Designing a minibinder against a Marinomonas DinB family protein

How does a small protein grip a surface made largely of loops, where greasy side chains lie among charged ones? It has to cover the hydrophobic groups without stranding the polar ones away from water. That is the problem posed by this site on a DinB family protein from Marinomonas.

The target sequence is: MRPALAQDMANYNRWMNQRIYDVCSQLSDQELREDRKAFFGSIHGTLNHLLLGDKIWLGRFLGSPYTVAKLDEEIHHSFLDLKTDREATDQAIIDWANGLTDDVLDSTLEYRSVVNPQPRSYEMWLAVNHFFNHQTHHRGQVTTLLCQVGLDVGLTDLIWLPDVVERNT

The starting binder, 82 residues long, is: ISDDALIAALDNPEENPNRGEYLMEWLEEQGAELERDEDGNYEYYFGGFVFYISADGDEIELSSEEDGTPYSLAYFVYLLQL

Modelled complex:
């Protein structure tokens, strides 16, 4: 993992979330919460867990751990609140990624797990890769659910990120 | 039993026929409240969940303590990794 790649992945995360949330805005709150037998049940449930995971990991990277009150915590009940917090969180991820250095990425991340707090220790670059990999994995679940209800997000590949396309043309 | 050993056992049930025993051991180490029914099945209460484990350990079911909503063990495994 290089700082430049982490910056690309942070921009990719915001680009994809903007597009996914724009498509999700065509659905009612009831349609977003409908149980579709997905891993997190619904589209809303999957979007909530994406945001929760990001807040937990970003809190670790920033040294300000995110506190979870319940294992099945719903951060936001309304789509509008979820979208507002997603947008703010995506900007915070970009700001954090823009500050990454080789020295930070070569360091060790130490934290405690959430459910049964246990000490964990990983290479920072591995934890950062896991962070972005987790986002992409669960966004794939959302795009599949949207496709199943007849909605299309469009381009999803990292190499179509506008900044990546521009610098390679 | 560690969180990581429990996660591995629950994620690979065919390689871990004793996963019910590992789950019970883990729950007891957390101080989970235990109730047993007439048939010797186990009900553990932990973290807002009810873990039902059959007497022979072959069936494991997870639900919300509050309203009985069923959850998969895969969901619990995901939460353990957080």
């Amino acid at each position: 993992m290089r700082p430049a790649l982490a910056q690309d992945m942070a921009n990719y995360n915001r680009w994809m979330n903007q597009r996914i949330y724009d498509v999700c805005s065509q659905l009612s709150d009831q349609e977003l919460r409908e149980d579709r037998k997905a891993f997190f049940g619904s589209i809303h449930g999957t979007l909530n867990h994406l945001l929760l995971g990001d807040k937990i990991w970003l809190g670790r990277f920033l040294g300000s751990p995110y506190t979870v009150a319940k294992l099945d915590e719903e951060i936001h009940h309304s789509f509008l609140d979820l979208k507002t917090d997603r947008e703010a969180t995506d900007q915070a991820i970009i700001d954090w990624a823009n500050g990454l250095t080789d020295d930070v990425l070569d360091s060790t991340l130490e934290y405690r797990s959430v459910v049964n707090p246990q000490p964990r220790s990983y290479e920072m670059w591995l934890a950062v890769n896991h962070f972005f990999n987790h986002q992409t994995h669960h966004r794939g679940q959302v795009t599949t659910l949207l496709c199943q209800v007849g909605l299309d997000v469009g381009l999803t590949d990292l190499i179509w990120l506008p900044d990546v396309v521009e610098r390679n043309t | 039993i560690s969180d990581d050993a429990l996660i591995a056992a629950l994620d690979n049930p065919e390689e871990n026929p004793n996963r019910g025993e590992y789950l019970m051991e883990w729950l007891e180490e957390q101080g989970a409240e235990l109730e047993r029914d007439e048939d010797g099945n186990y009900e553990y209460y932990f973290g807002g969940f009810v873990f039902y484990i059959s007497a022979d350990g072959d069936e494991i079911e997870l639900s919300s303590e509050e309203d009985g909503t069923p959850y998969s063990l895969a969901y619990f495994v995901y939460l353990l990794q957080l």

Every structure here, and every verdict on whether binding rises, falls or holds, comes from computation rather than measurement. Each round mutates the baseline, the best design so far, which is replaced only when a variant beats it.

We begin with F49W, E66L, A74V and L82N. Binder F49 rests on target L71, E66 forms a salt bridge with target K70, A74 touches target F39, and L82 contacts target V114 while its backbone hydrogen-bonds to target R60. Would binding suffer? Yes, it is predicted to suffer badly, and no reliable pose emerges. Losing a charge pair and making a greasy contact polar could both contribute.

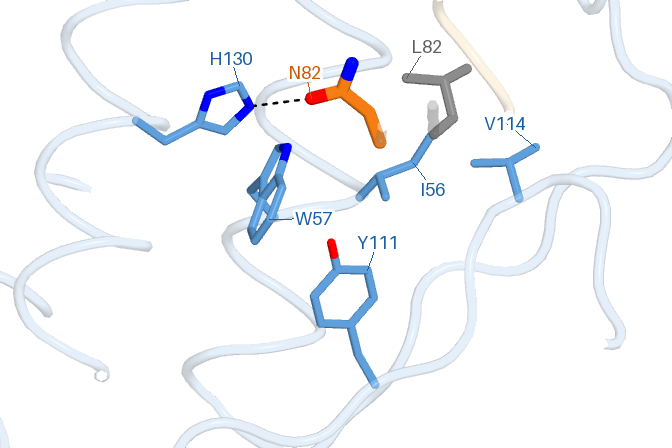
L82N near target I56, W57 and V114, with the old side chain gray, the new one orange and target residues blue. Only one of the repeated predictions is pictured each time, with dashes for its possible hydrogen bonds; a bond that most other predictions lack is treated as absent in the text.

Now take Y78W, L79Y, L80R and L82I. Binder Y78 lies against target F39 and F40 and hydrogen-bonds to H134, while the leucines touch target L71, V115 and V114 respectively. Would this variant bind better or worse than the baseline? Far worse, by prediction, with no dependable placement. Larger rings and a new charge may fit this greasy surface poorly.

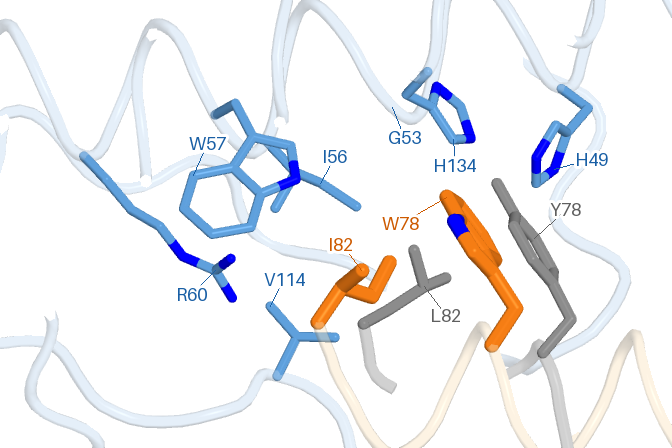
L82I and Y78W near target H49, I56, V114 and H134.

Consider F49Y, Y75E, Y78F and L79A. Binder F49 and L79 touch target L71, Y75 meets target F40 and hydrogen-bonds to H49, and Y78 hydrogen-bonds to target H134. Gain, loss or neutral? A large predicted loss, leaving the pose uncertain. Glutamate at 75 plausibly puts a charge where a ring is useful, though the other mutations may share the blame.

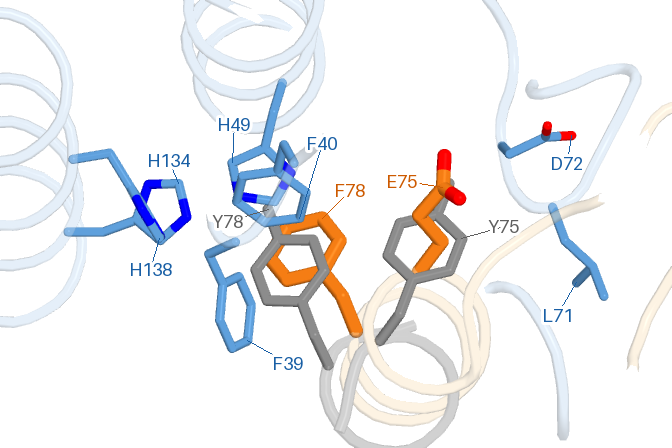
Y78F and Y75E near target F39, F40, H49 and H134.

Next come F49L, A74D, Y75F and Q81S. Binder F49 sits on target L71, A74 on F39 and Y75 on F40 and H49, while Q81 has no lasting partner. Will the binder engage more strongly? Yes, the prediction is stronger binding, and this becomes the baseline. L49 touches target L71 and D72, D74 keeps F39, F75 touches F40 and D72, and S81 remains unengaged. Elsewhere, binder Q30 reaches target N116, F46 reaches V115, and S64 hydrogen-bonds to D72. The hydroxyl at 75 appears dispensable, but no single mutation can claim the gain.

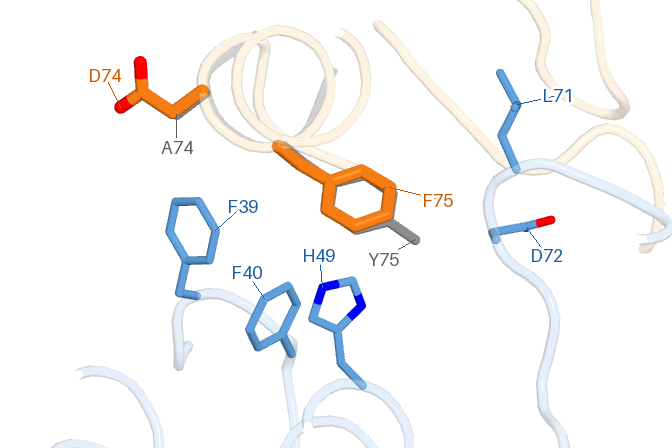
Y75F and A74D near target F39, F40, H49 and D72.

Binder G48 grazes target K70 and D72, S64 hydrogen-bonds to D72, and L79 leans on target L71. What do G48I, S64A and L79I do to complex formation? It is predicted to be strongly disfavored, with no trustworthy pose. Alanine cannot supply serine's side-chain hydrogen bond, and isoleucine may strain a loop that relies on glycine's flexibility.

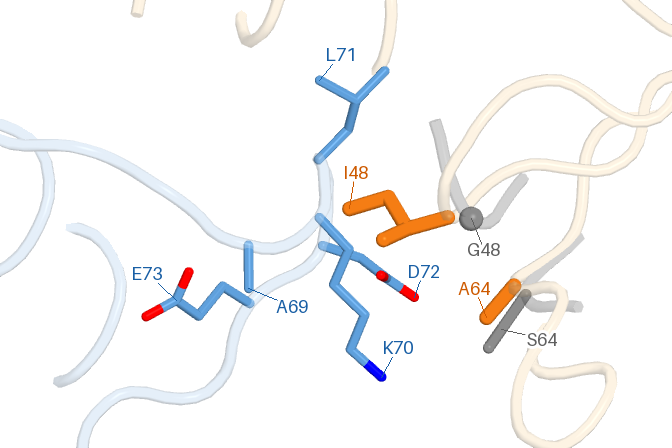
G48I and S64A near target K70, L71 and D72, with the variant laid onto the earlier design's pose.

Try R19Y, Q30N, G47M and L79A. Binder R19 has no stable partner, Q30 touches target N116, G47 shares a backbone hydrogen bond with target L71, and L79 also touches L71. Would binding suffer? No, it is predicted to improve, and these mutations are carried forward. M47 keeps the backbone bond and adds packing against target L71 and V115, a plausible source of the gain. A79 still touches L71, N30 only brushes N116, and Y19 has no steady contact. Binder F76 gains target L71 and D3 pairs with R120, while D3 and W26 lose their packing on N116. Since L79A also appeared in a losing variant, that loss does not condemn it.

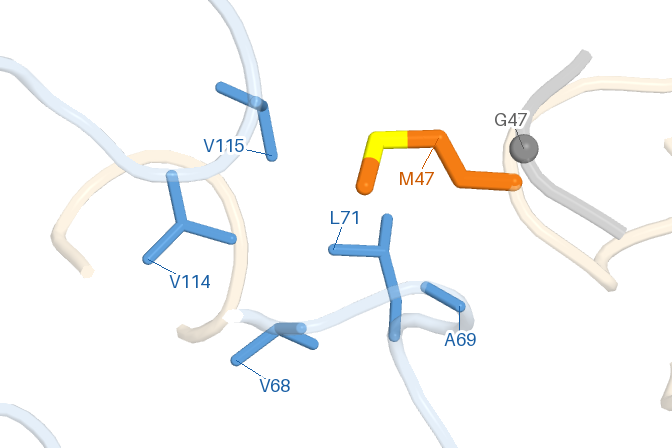
G47M near target V68, L71, V114 and V115.

Now come M47E, Y71L and F75Q. Binder M47 covers target L71 and V115, the binder's own Y71 hydrogen-bonds to target D72, and F75 touches target F40, H49 and D72. Better or worse than the baseline? Much worse in the model, which finds no convincing pose. Two hydrophobic side chains turn polar and a hydrogen-bonding hydroxyl disappears, any of which could be costly.

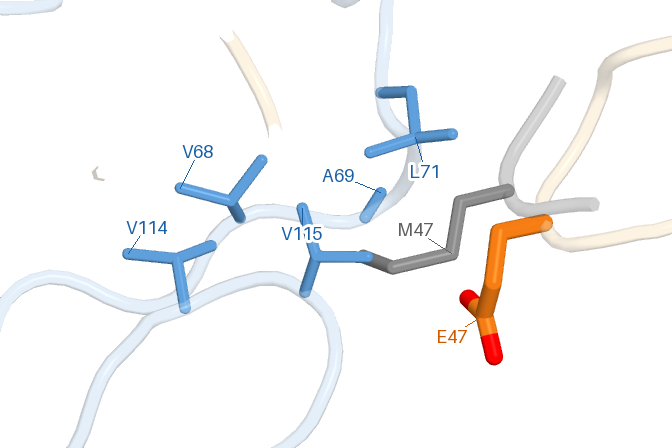
M47E near target V68, L71, V114 and V115.

Take D4E, N16Y and Y78L. Binder D4 and N16 have no steady partners here, while Y78 touches target F39 and F40 and hydrogen-bonds to H134. Gain, loss or neutral? A predicted gain, giving a new baseline. L78 nestles against target F40 and H49, while E4 and Y16 make no lasting contact. Binder F75 trades target H49 for L71, and the S81 backbone bonds to target R120. A compact hydrophobe at 78 may let the helix settle better, although the mutation is not tested alone.

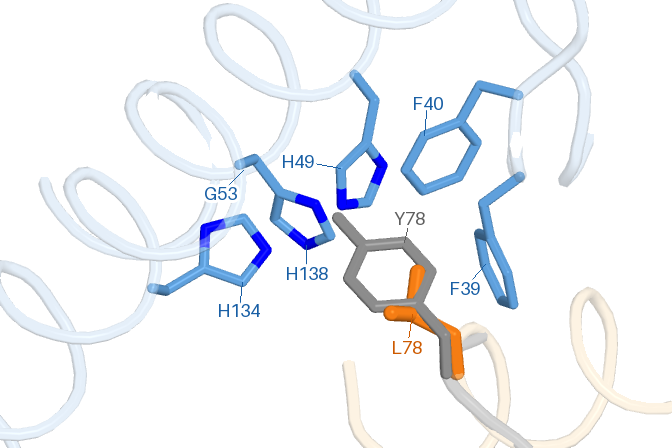
Y78L near target F39, F40, H49 and H134.

Binder M47 contacts target L71 and V115, F75 contacts L71 and D72, and L82 lies against I56 and V114. Will M47T, F75V and L82H strengthen engagement? No, it is expected to be far weaker, and the pose is unresolved. Threonine and valine may be too short to reach their partners, and histidine brings polarity to a greasy spot.

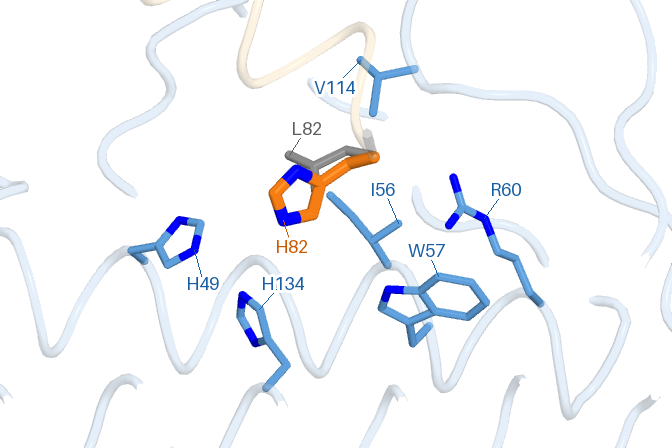
L82H near target H49, I56, R60 and V114.

Consider E66K, F75M and F76Y. Binder E66 pairs with target K70, and both phenylalanines touch target L71, with F75 also meeting D72. How does complex formation respond? It is predicted to be heavily disfavored. K66 has no steady partner, M75 touches target F40 instead, and Y76 stays on L71. The broken salt bridge and reduced cover over L71 are likely costs.

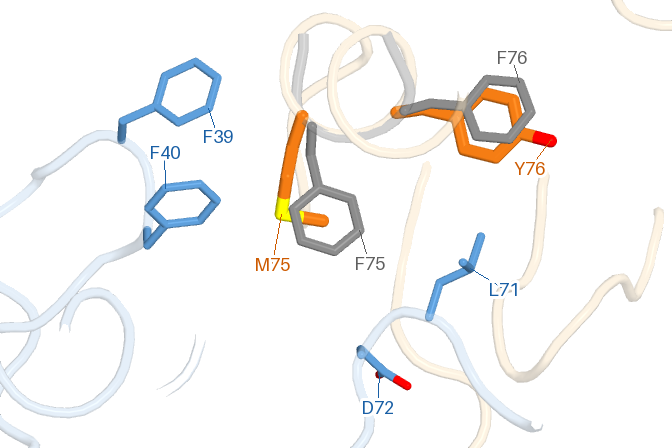
F75M and F76Y near target F39, F40, L71 and D72.

What about N30Y, M47Y, A79F and L82Y? Binder N30 now hydrogen-bonds to target N116, M47 and A79 touch target L71, and L82 touches I56 and V114. Would binding suffer? Yes, severely, by prediction. Yet Y30 touches target N116 and P117, Y47 keeps methionine's partners, F79 adds L52, and Y82 adds G53 and hydrogen bonds to H49 and H134. The N30 hydrogen bond goes, as does binder F46's contact with target L71. The contacts do not explain so large a drop, though crowding is possible.

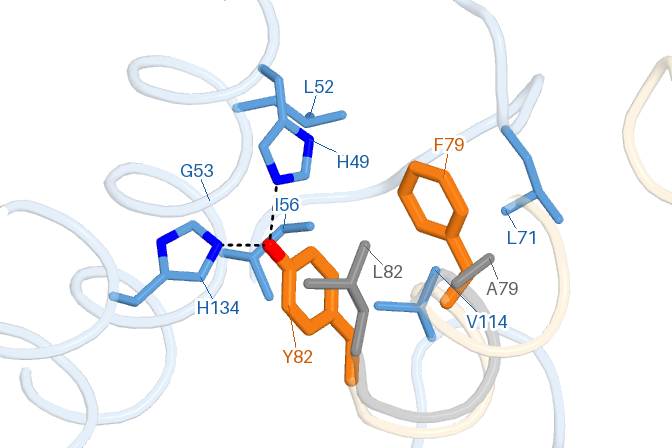
L82Y and A79F near target H49, L52, I56, L71 and H134.

Next are F75I, F76H, A79V and L82P. The first three binder positions all touch target L71, and L82 bonds through its backbone to target R60. Better or worse? Far worse, the model says, with no credible pose. Branching next to the backbone at 75 and 79 may unsettle the helix, and proline may distort the chain's end.

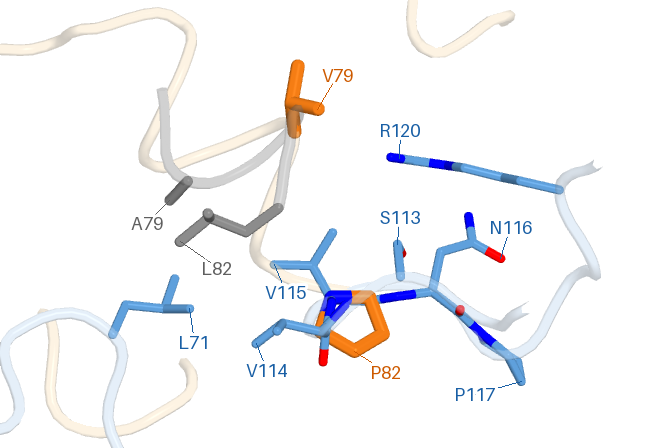
L82P and A79V near target L71, V114 and V115, with the variant laid onto the earlier design's pose.

Binder L78 touches target F40 and H49, A79 touches L71, and the L80 backbone bonds to R120. Are L78F, A79P and L80F a gain, a loss or neutral? A steep predicted loss. F78 shifts to target F39, P79 touches L71 and V115, and F80 touches V115. Binder positions 80 and 81 both lose their backbone bonds to R120, perhaps because proline bends the helix.

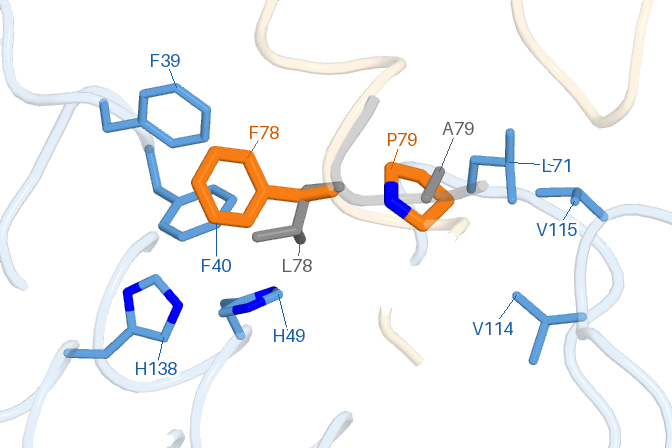
L78F and A79P near target F39, F40, H49 and L71.

Try E66Q, D74S and L80Y. Binder E66 pairs with target K70, D74 touches F39, and L80 bonds to R120. Will the binder engage more strongly? No, much less strongly in the prediction. Q66 only skims target K70, S74 keeps F39, and Y80 touches V115. The backbone bonds to R120 vanish, and binder M47 and L82 lose target V115 and V114 respectively. Neutralizing 66 probably costs attraction, and a ring at 80 may displace its neighbors.

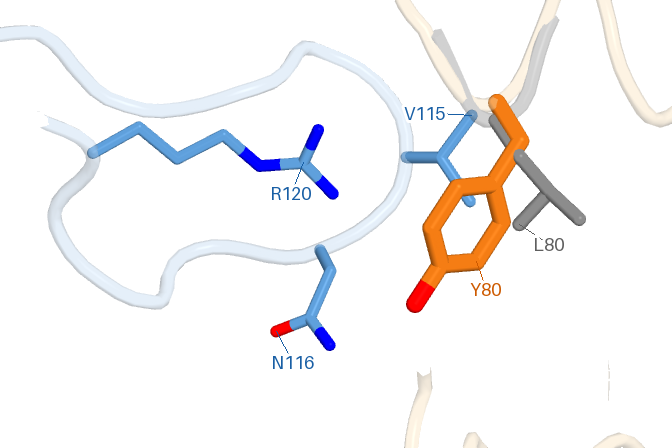
L80Y near target V115, N116 and R120.

Now take N30L, F46W, L78S and L82F. Binder N30 hydrogen-bonds to target N116, F46 covers L71 and V115, L78 touches F40 and H49, and L82 touches I56 and V114. What happens to complex formation? It is predicted to be sharply disfavored. L30 touches target N116 without a hydrogen bond, W46 keeps its partners, and S78 moves to F39. F82 spreads over target H49, G53 and I56 and adds a backbone bond to V114. Binder M47 loses target V115 and F75 loses L71, suggesting that the new packing comes at the expense of the old.

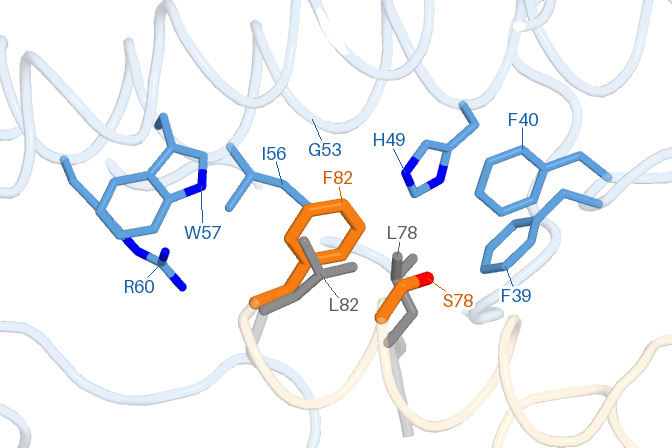
L82F and L78S near target F39, F40, H49 and I56.

The best design overall is the baseline established by D4E, N16Y and Y78L. It is predicted to bind far better than the start, with a confidently modelled interface.

Its sequence is: ISDEALIAALDNPEEYPNYGEYLMEWLEENGAELERDEDGNYEYYFMGLVFYISADGDEIELSSEEDGTPYSLDFFVLALSL

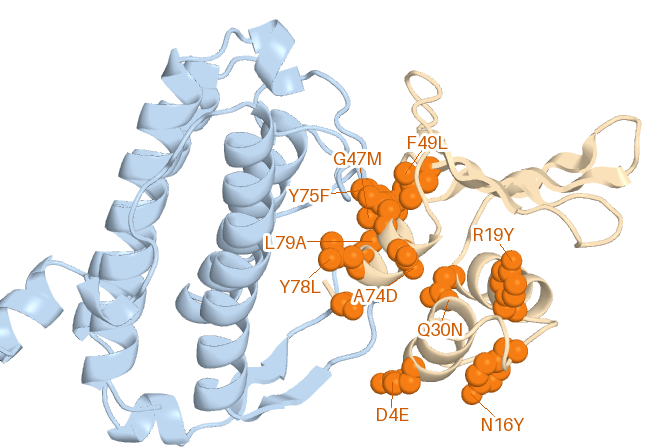
The whole final complex, with the target pale blue, the binder pale orange and side chains that differ from the start as orange spheres.

So what does this target want? The predictions favor hydrophobic cover over target L71 from binder F46, M47, L49, F75, F76 and a small A79, with F46 and M47 also reaching target V115. They favor leucine at 78 against target F40 and H49, and leucine at 82 against I56 and V114. Around that core, they favor an acid at 66 for target K70, hydrogen bonds from S64 and Y71 to target D72, and D3 and N30 facing target N116. Backbone bonds complete the fit, from binder 47 to target L71, from 80 and 81 to R120, and from 82 to R60.

The predictions argue against polar side chains at 47, giving up the ring at 75, removing the acid at 66, placing proline at 79 or 82, and crowding 78, 79, 80 or 82 with rings. Because the mutations always come in groups, each preference is an inference, and extra contacts alone do not guarantee better predicted binding.